The binder in this case covers a surface made of one face of a helix, the neighboring strands and the loops around them. That surface belongs to a HicB family antitoxin of a type II toxin-antitoxin system from a Chloroflexota bacterium.

Target sequence: MIARTHLSPSEQLVLEELQAHPETRYQRSCPELNDLAREHGYTLQGLANALRPLVNKRYISEERVGRNIDFFYSPDGAGLTQPGQKRRFTVGFSSGEDGYIVASVPALPGCHSQGRTIEEARFNIREAMQGYLASLKFLGEPIPAEETVEQVEVSV

Starting nanobody: QVQLVESGGGLVQAGGSLRLSCAVSGRIASGFVFGWFRQAPGKEREFVATIKWGNGSTLYADSVKGRFTISRDTAKNMVFLQMNSLKIEDTALYYCAVALYYNAPFVSRASSYNYWGQGTQVTVSS

Here is the predicted structure of the unmutated complex.
């Protein structure tokens, strides 16, 4: 049984919404969250601000998709303390030597992989992440927290 | 956490030999990879050699092939670098490091290694 940390009213509301729809990916400005906010007397921003605390407390997960961050509830619940627990990490892809695509995981320093195609690199980085995380568990080291990743536009 | 302590550095004449040791504290999985890197003043850290803990597979930088041998003692949790036919160019601070996941294309990159020792100085004189 996983004990819950005390949550604010907005955090509890958002958590319940994501738990009720584990297949749905929410964004800070998605229509589903806006409807929820309106129904319960919140501003969209006020309700969306609950997303980060829920990620930090490990109740929900995040994933970067293009310019956006998707938030969602994992059906398995808690972090990597249980068999079959799913975690999400940002993966960066870049051009490597000899036409290879290199994949790396910023939250997991040293976790690299490559492939001749992006699909091959994606498959290979998943295996690398699994082995890396198994090593952390073996050592009793904490699994790094999922981080917020943003693209920031600046004038050059 | 894994801790690494290097020893065995010192002053040696060109053509001589030294054996570096790396004492590993903590648990070690068969998939861990140990490496030796070196850094001369004003230069970037350079790959020297790597060994996979479980099966003993090794890789060497071209500049040390045939002169240096990396090995490990799984009973004593030690990694070694036997350095023969030393040259003045081998003068550097030598680091032991460990990577938590074996990935052959990247074992020569310092960025693949998670924990590092403090280093032991090797100085080769004419």
């Amino acid at each position: 049984m996983i004990a819950r940390t005390h949550l604010s009213p907005s955090e509890q509301l958002v958590l319940e919404e994501l738990q009720a729809h584990p297949e749905t990916r929410y964004q800070r400005s998605c229509p589903e969250l806006n409807d929820l906010a309106r129904e319960h007397g919140y501003t969209l921003q006020g309700l969306a601000n609950a997303l980060r605390p829920l990620v930090n407390k490990r109740y929900i997960s995040e994933e970067r998709v293009g310019r956006n961050i998707d938030f969602f509830y994992s059906p398995d619940g808690a972090g990597l303390t249980q068999p079959g627990q799913k975690r999400r990490f940002t993966v960066g892809f870049s051009s490597g030597e000899d036409g290879y695509i290199v994949a790396s995981v910023p939250a997991l320093p040293g976790c690299h992989s490559q492939g001749r195609t992006i699909e091959e690199a994606r498959f290979n980085i998943r295996e690398a992440m699994q082995g890396y995380l198994a090593s952390l568990k073996f050592l009793g080291e904490p699994i790094p927290a999922e981080e917020t990743v943003e693209q920031v536009e600046v004038s050059v | 956490q894994v801790q690494l302590v290097e020893s065995g550095g010192g002053l040696v004449q060109a053509g001589g030999s030294l054996r570096l040791s790396c004492a590993v504290s903590g648990r070690i999985a068969s998939g861990f990879v140990f490496g030796w890197f070196r850094q001369a003043p004003g230069k970037e850290r350079e790959f020297v050699a790597t060994i996979k803990w479980g099966n003993g597979s090794t890789l060497y930088a071209d500049s040390v092939k045939g002169r240096f041998t990396i090995s490990r003692d799984t009973a004593k949790n030690m990694v070694f670098l036997q350095m023969n036919s030393l040259k003045i160019e081998d003068t550097a601070l030598y680091y032991c490091a460990v990577a938590l996941y074996y990935n052959a294309p990247f074992v020569s990159r310092a960025s693949s290694y998670n924990y590092w020792g403090q280093g032991t100085q090797v100085t080769v004189s004419s």

Residues are numbered sequentially along each chain, not by an antibody scheme. The nanobody's CDR1 rests on target Phe138 and Leu139, while CDR3 runs from that helix to the strand carrying target His112 to Gln114. All structures and outcomes here come from calculation, and none from experiment. Each design is made from, and compared with, the best so far, called the baseline.

The first design changes Leu100 to Arg in CDR3. The leucine lies against target Leu136 and Leu139, and its backbone hydrogen-bonds to target Ser135. Computed binding goes down sharply. The variant cannot be placed reliably, but a charge is probably ill suited to this nonpolar patch.

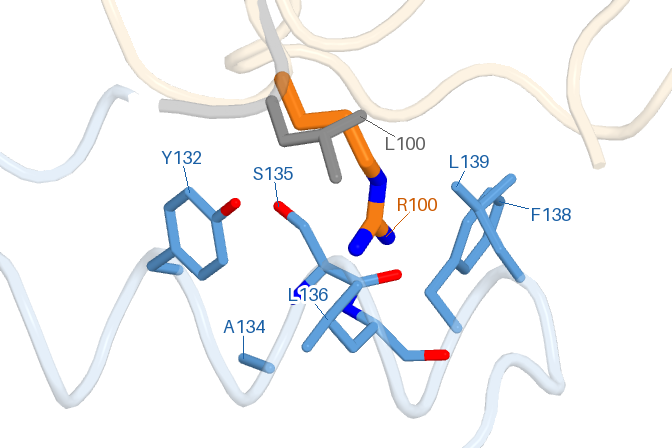
Leu100 to Arg, overlaid on the earlier pose near target Ser135, Leu136 and Leu139, with the old side chain gray, the new one orange and target residues blue. Dashes in these pictures mark polar contacts in a single prediction; the discussion ignores those that don't recur across predictions.

Two CDR3 changes come together next, Pro105 to Tyr and Ser111 to Glu. The proline rests on target Gln114, and the serine grazes target Pro109, Gly110 and His112. The pair is favored by the calculation and becomes the baseline. In a shifted pose, the tyrosine meets target Tyr100 and Gln114 and hydrogen-bonds to the backbone of target Glu97, while binder Asn103 gains a bond to target Gln114. The glutamate remains peripheral. The ring plausibly covers more surface, although this design cannot separate the two changes.

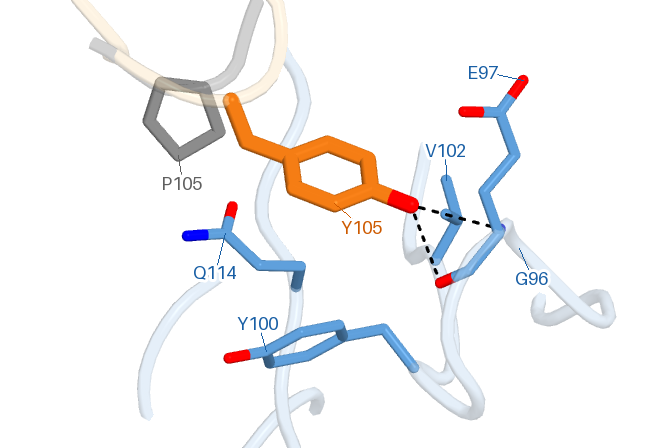
Pro105 to Tyr, near target Glu97, Tyr100 and Gln114.

Changing binder Tyr105 to Phe removes the hydroxyl from the ring that touches target Glu97, Tyr100 and Gln114. Computed binding is about the same, and the baseline keeps tyrosine. Phenylalanine retains the packing without the hydrogen bond, which suggests that the bond adds little.

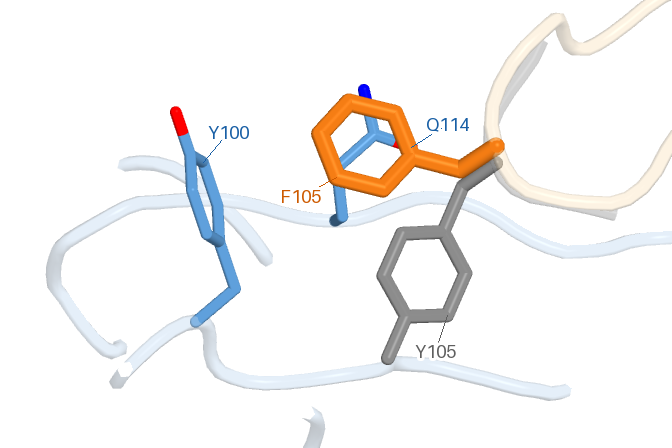
Tyr105 to Phe, beside target Tyr100 and Gln114.

Another CDR3 change, Tyr101 to Ile, replaces a ring lying on target Ala128, Gly131 and Tyr132. This design is predicted to bind better and is carried forward. Isoleucine keeps those partners and adds target Cys111, while binder Glu111 settles against target His112. A compact, branched side chain may fit better into the space beside the helix's small alanine and glycine.

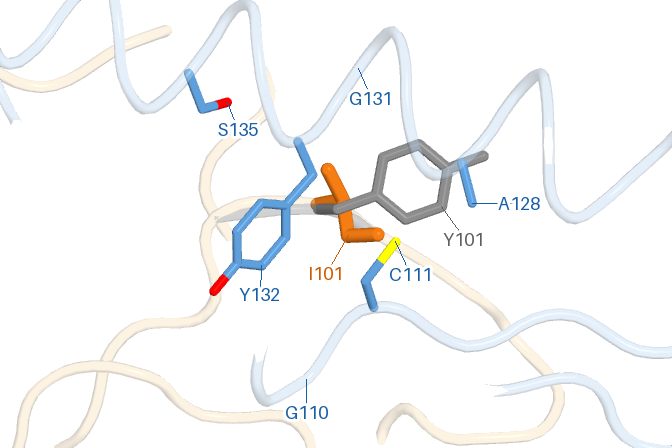
Tyr101 to Ile, among target Cys111, Ala128, Gly131 and Tyr132.

Asn114 to Val, also in CDR3, replaces an amide that hydrogen-bonds to target Tyr132 and the backbone of target Pro109. Computed binding goes up, and valine joins the baseline. It only brushes target Ile2, Pro109 and Tyr132, and binder Glu111 loses its packing on target His112, so the contacts do not explain the gain. Possibly the amide's bonds fail to repay the cost of shedding water.

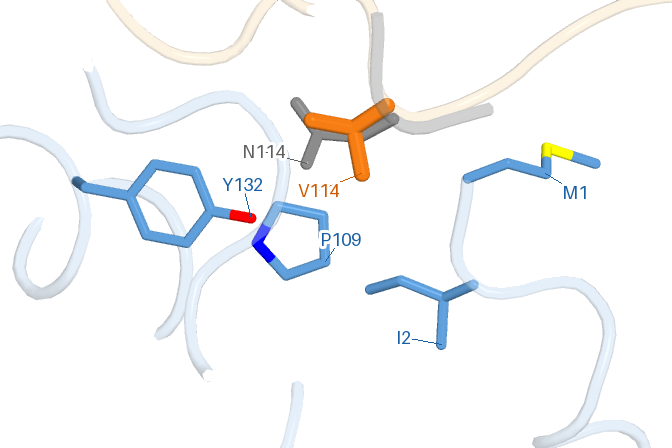
Asn114 to Val, near target Ile2, Pro109 and Tyr132.

The next design changes Phe106 to Val, where the CDR3 ring spans target Val102, His112 and Ser113. The calculation strongly disfavors it. Valine reaches only target His112, and binder Tyr105 loses target Val102. Binder Asn103 trades its bond to target Gln114 for one to Ser113, and binder Ser112 bonds to target His112. These polar contacts apparently cannot replace a broad ring across the strands.

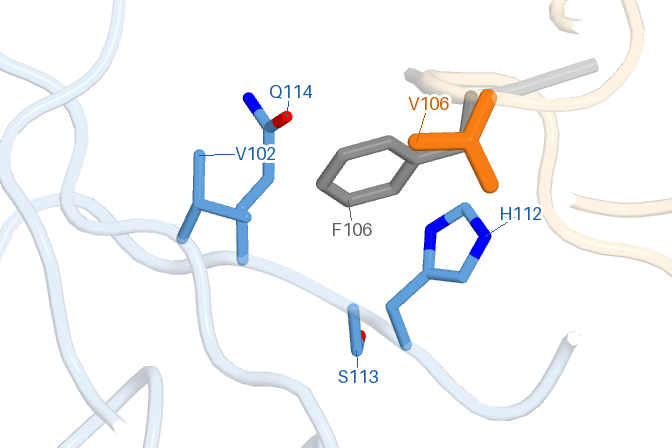
Phe106 to Val, facing target Val102, His112, Ser113 and Gln114.

Tyr113 to Gly removes a CDR3 side chain that has no lasting contact with the target. The variant is predicted to bind far worse and yields no dependable pose. Direct contacts offer no explanation; the tyrosine may support the loop's shape, which a flexible glycine would loosen.

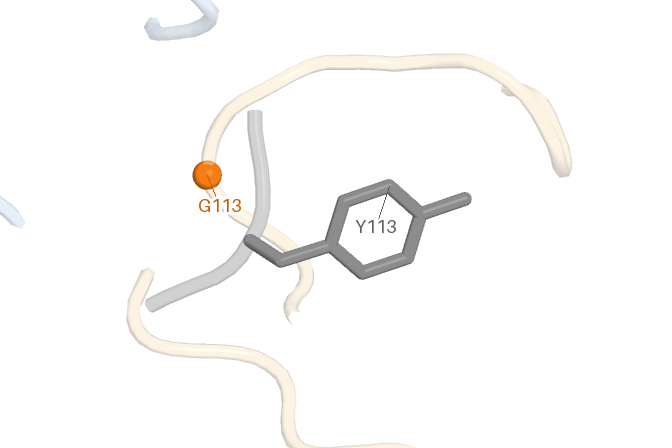
Tyr113 to Gly, with no target residue near enough to draw.

With binder Val114 to Gly, the side chain that skims target Ile2, Pro109 and Tyr132 is removed. Computed binding goes down. Glycine makes only a glancing contact with target Arg4, although binder Tyr115 now leans on target Leu139. Valine may help by filling a little space or by restraining the backbone.

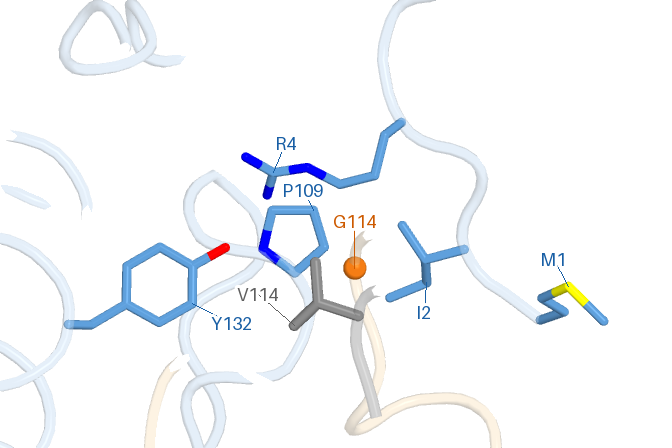
Val114 to Gly, near target Ile2, Arg4, Pro109 and Tyr132.

In CDR1, Ala29 to Gln lengthens a side chain that rests on target Phe138. The calculation shows no clear preference, so alanine stays. Glutamine keeps that contact and hydrogen-bonds to target Ser135, while binder Phe32 exchanges target Ser135 for Phe138. The new bond may merely replace bonds to water.

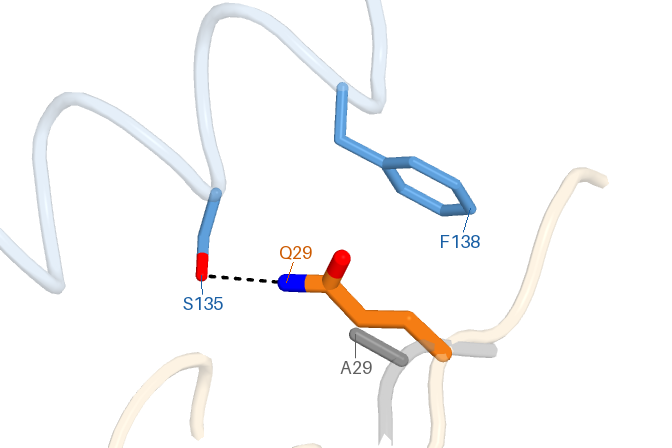
Ala29 to Gln, beside target Ser135 and Phe138.

A further design combines binder Tyr105 to Pro with Val114 to Thr. In the baseline, the tyrosine engages target Glu97, Tyr100, Val102 and Gln114, and the valine lightly touches target Ile2, Pro109 and Tyr132. The combination is predicted to bind much worse. Proline keeps only target Gln114, while threonine hydrogen-bonds to target Pro109 and Tyr132 as asparagine did. Loss of the ring is a likely cause, but renewed polarity at binder position 114 may contribute.

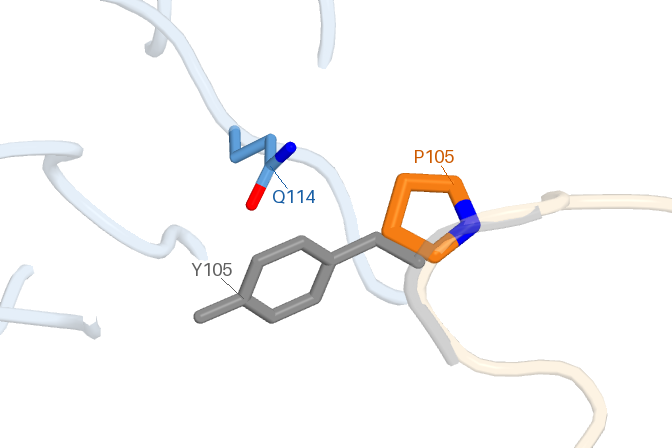
Tyr105 to Pro, next to target Gln114.

Binder Val114 to Met puts a longer nonpolar chain at the edge of target Ile2, Pro109 and Tyr132. It is disfavored by the calculation. Methionine reaches target Leu136, the pose shifts, and binder Ser112 bonds to target His112. Taken with the glycine result, this suggests that size and shape matter here as well as nonpolar character.

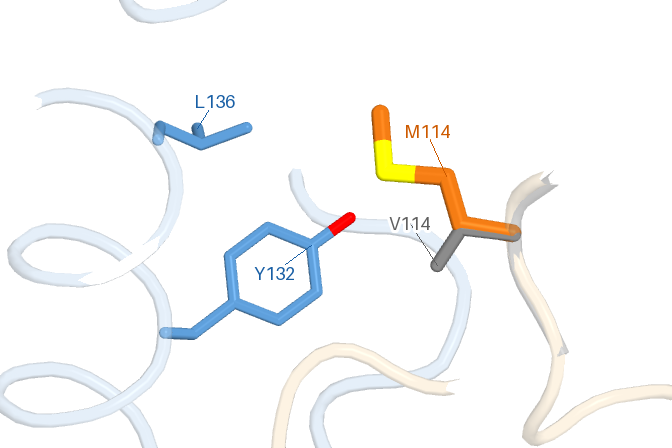
Val114 to Met, near target Tyr132 and Leu136.

At the end of CDR3, Tyr115 to Leu replaces a ring in faint contact with target Ile2, Leu139 and Glu141. Computed binding drops steeply. Leucine sits against target Ile2, and the backbone of binder Gln1 loses its bond to target Glu141. The ring may help position the nanobody's N-terminus, though the contacts hardly account for so large a loss.

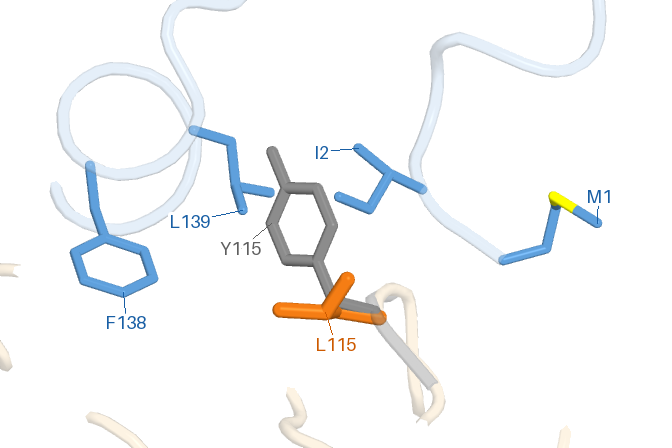
Tyr115 to Leu, near target Met1, Ile2, Phe138 and Leu139.

Binder Leu100 to Tyr and Ile101 to Trp are then made together. The leucine contacts target Tyr132, Ser135 and Leu139, and the isoleucine contacts target Cys111, Ala128, Gly131 and Tyr132. The calculation heavily disfavors the pair. Tyrosine adds target Leu136 and a bond to target Glu141, which loses its bond to binder Gln1. Tryptophan lies on target Glu127 and Ala128, seemingly too large for isoleucine's niche, but either change could be responsible.

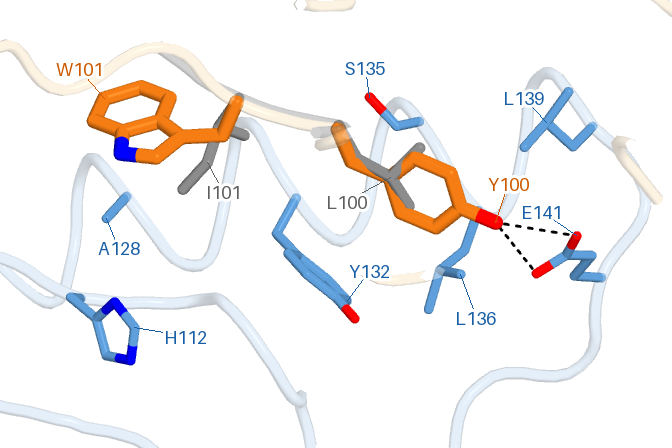
Leu100 to Tyr and Ile101 to Trp, along target Ala128, Tyr132, Ser135, Leu139 and Glu141.

Made alone, binder Leu100 to Tyr again replaces the side chain on target Tyr132, Ser135 and Leu139. It is predicted to bind worse, though less severely than the pair, implying that tryptophan carries a cost of its own. The ring adds target Leu136, but binder Gln1 again loses target Glu141. The extra bulk may disturb neighboring contacts.

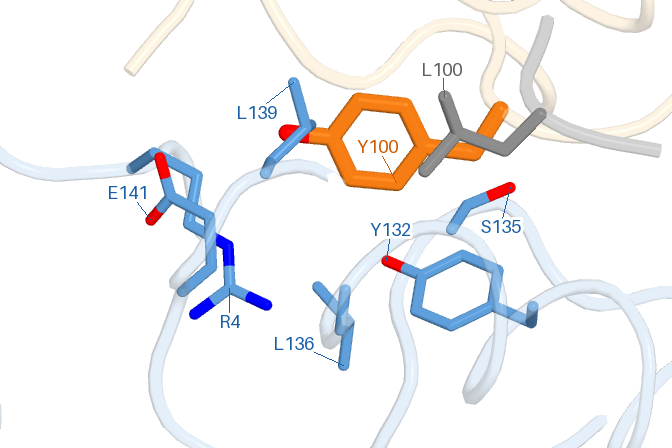
Leu100 to Tyr, near target Tyr132, Ser135, Leu136, Leu139 and Glu141.

Another pairing changes binder Ile101 to Leu and Val114 to Gly. The isoleucine sits among target Cys111, Ala128, Gly131 and Tyr132, and the valine brushes target Ile2, Pro109 and Tyr132. Computed binding falls a long way, further than with the glycine alone. Binder Leu101 and Leu100 both lack contact with target Tyr132, and glycine finds no steady partner. Isoleucine's branching close to the backbone therefore seems to matter, at least in this combination.

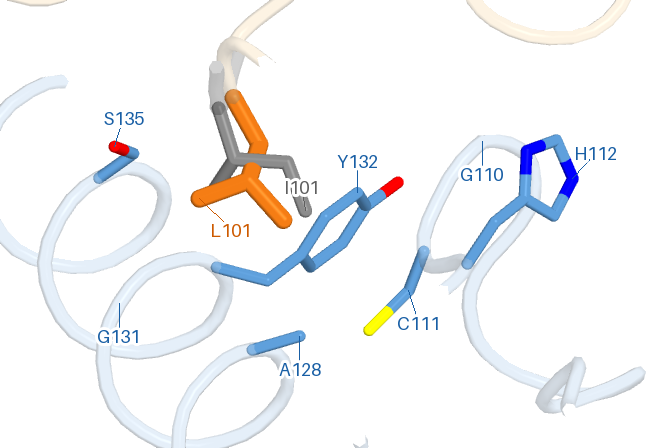
Ile101 to Leu, among target Cys111, Ala128, Gly131 and Tyr132.

Asn103 to Gly removes the CDR3 amide that hydrogen-bonds to target Gln114. This design is strongly disfavored by the calculation. Glycine makes no persistent contact, binder Leu100 loses target Tyr132, and binder Tyr105 loses target Tyr100. Losses on both sides suggest that asparagine holds the loop in place.

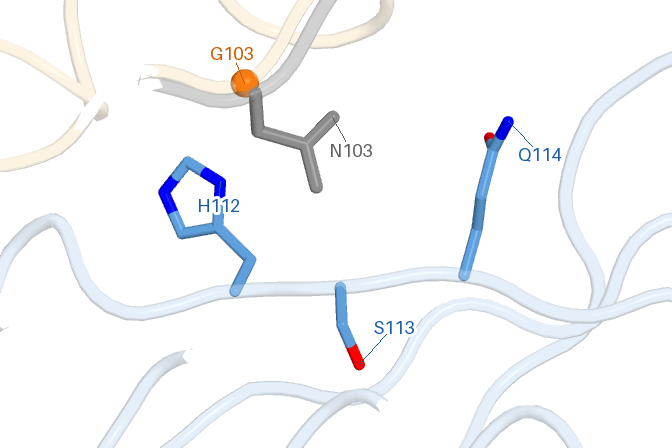
Asn103 to Gly, near target His112, Ser113 and Gln114.

The best design overall carries Tyr101 to Ile, Pro105 to Tyr, Ser111 to Glu and Asn114 to Val. It is predicted to bind far better than the starting nanobody, and its interface is modelled with confidence.

Final sequence: QVQLVESGGGLVQAGGSLRLSCAVSGRIASGFVFGWFRQAPGKEREFVATIKWGNGSTLYADSVKGRFTISRDTAKNMVFLQMNSLKIEDTALYYCAVALIYNAYFVSRAESYVYWGQGTQVTVSS

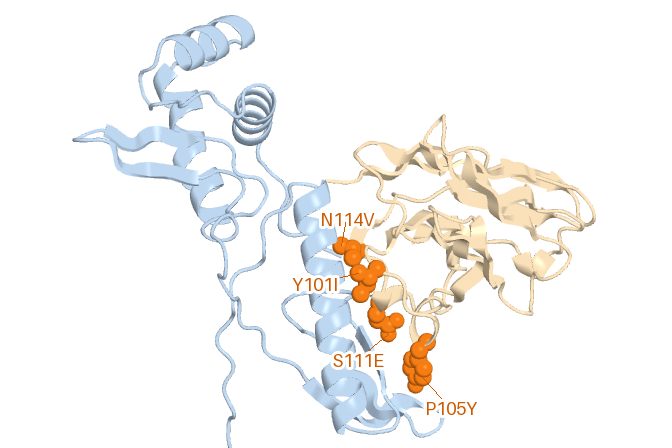
The final complex, with the target pale blue, the binder pale orange and the changed side chains as orange spheres.

Against this target, the predictions favor medium-sized aliphatic side chains on the helix and aromatic rings on the strands. On the binder, that means leucine at 100, isoleucine at 101, tyrosine or phenylalanine at 105 and phenylalanine at 106, with Asn103 between them bonding to target Gln114. They also favor a compact valine at binder position 114 and keeping binder Tyr113 and Tyr115, despite their scant contact with the target. Binder position 29 accepts alanine or glutamine, and the contribution of binder Glu111 remains unresolved. The predictions disfavor a positive charge or extra bulk at binder position 100, large rings at 101, a small side chain at 106, and glycine at 103, 113 or 114. They give little reason to trade a well-fitting nonpolar contact for an added hydrogen bond.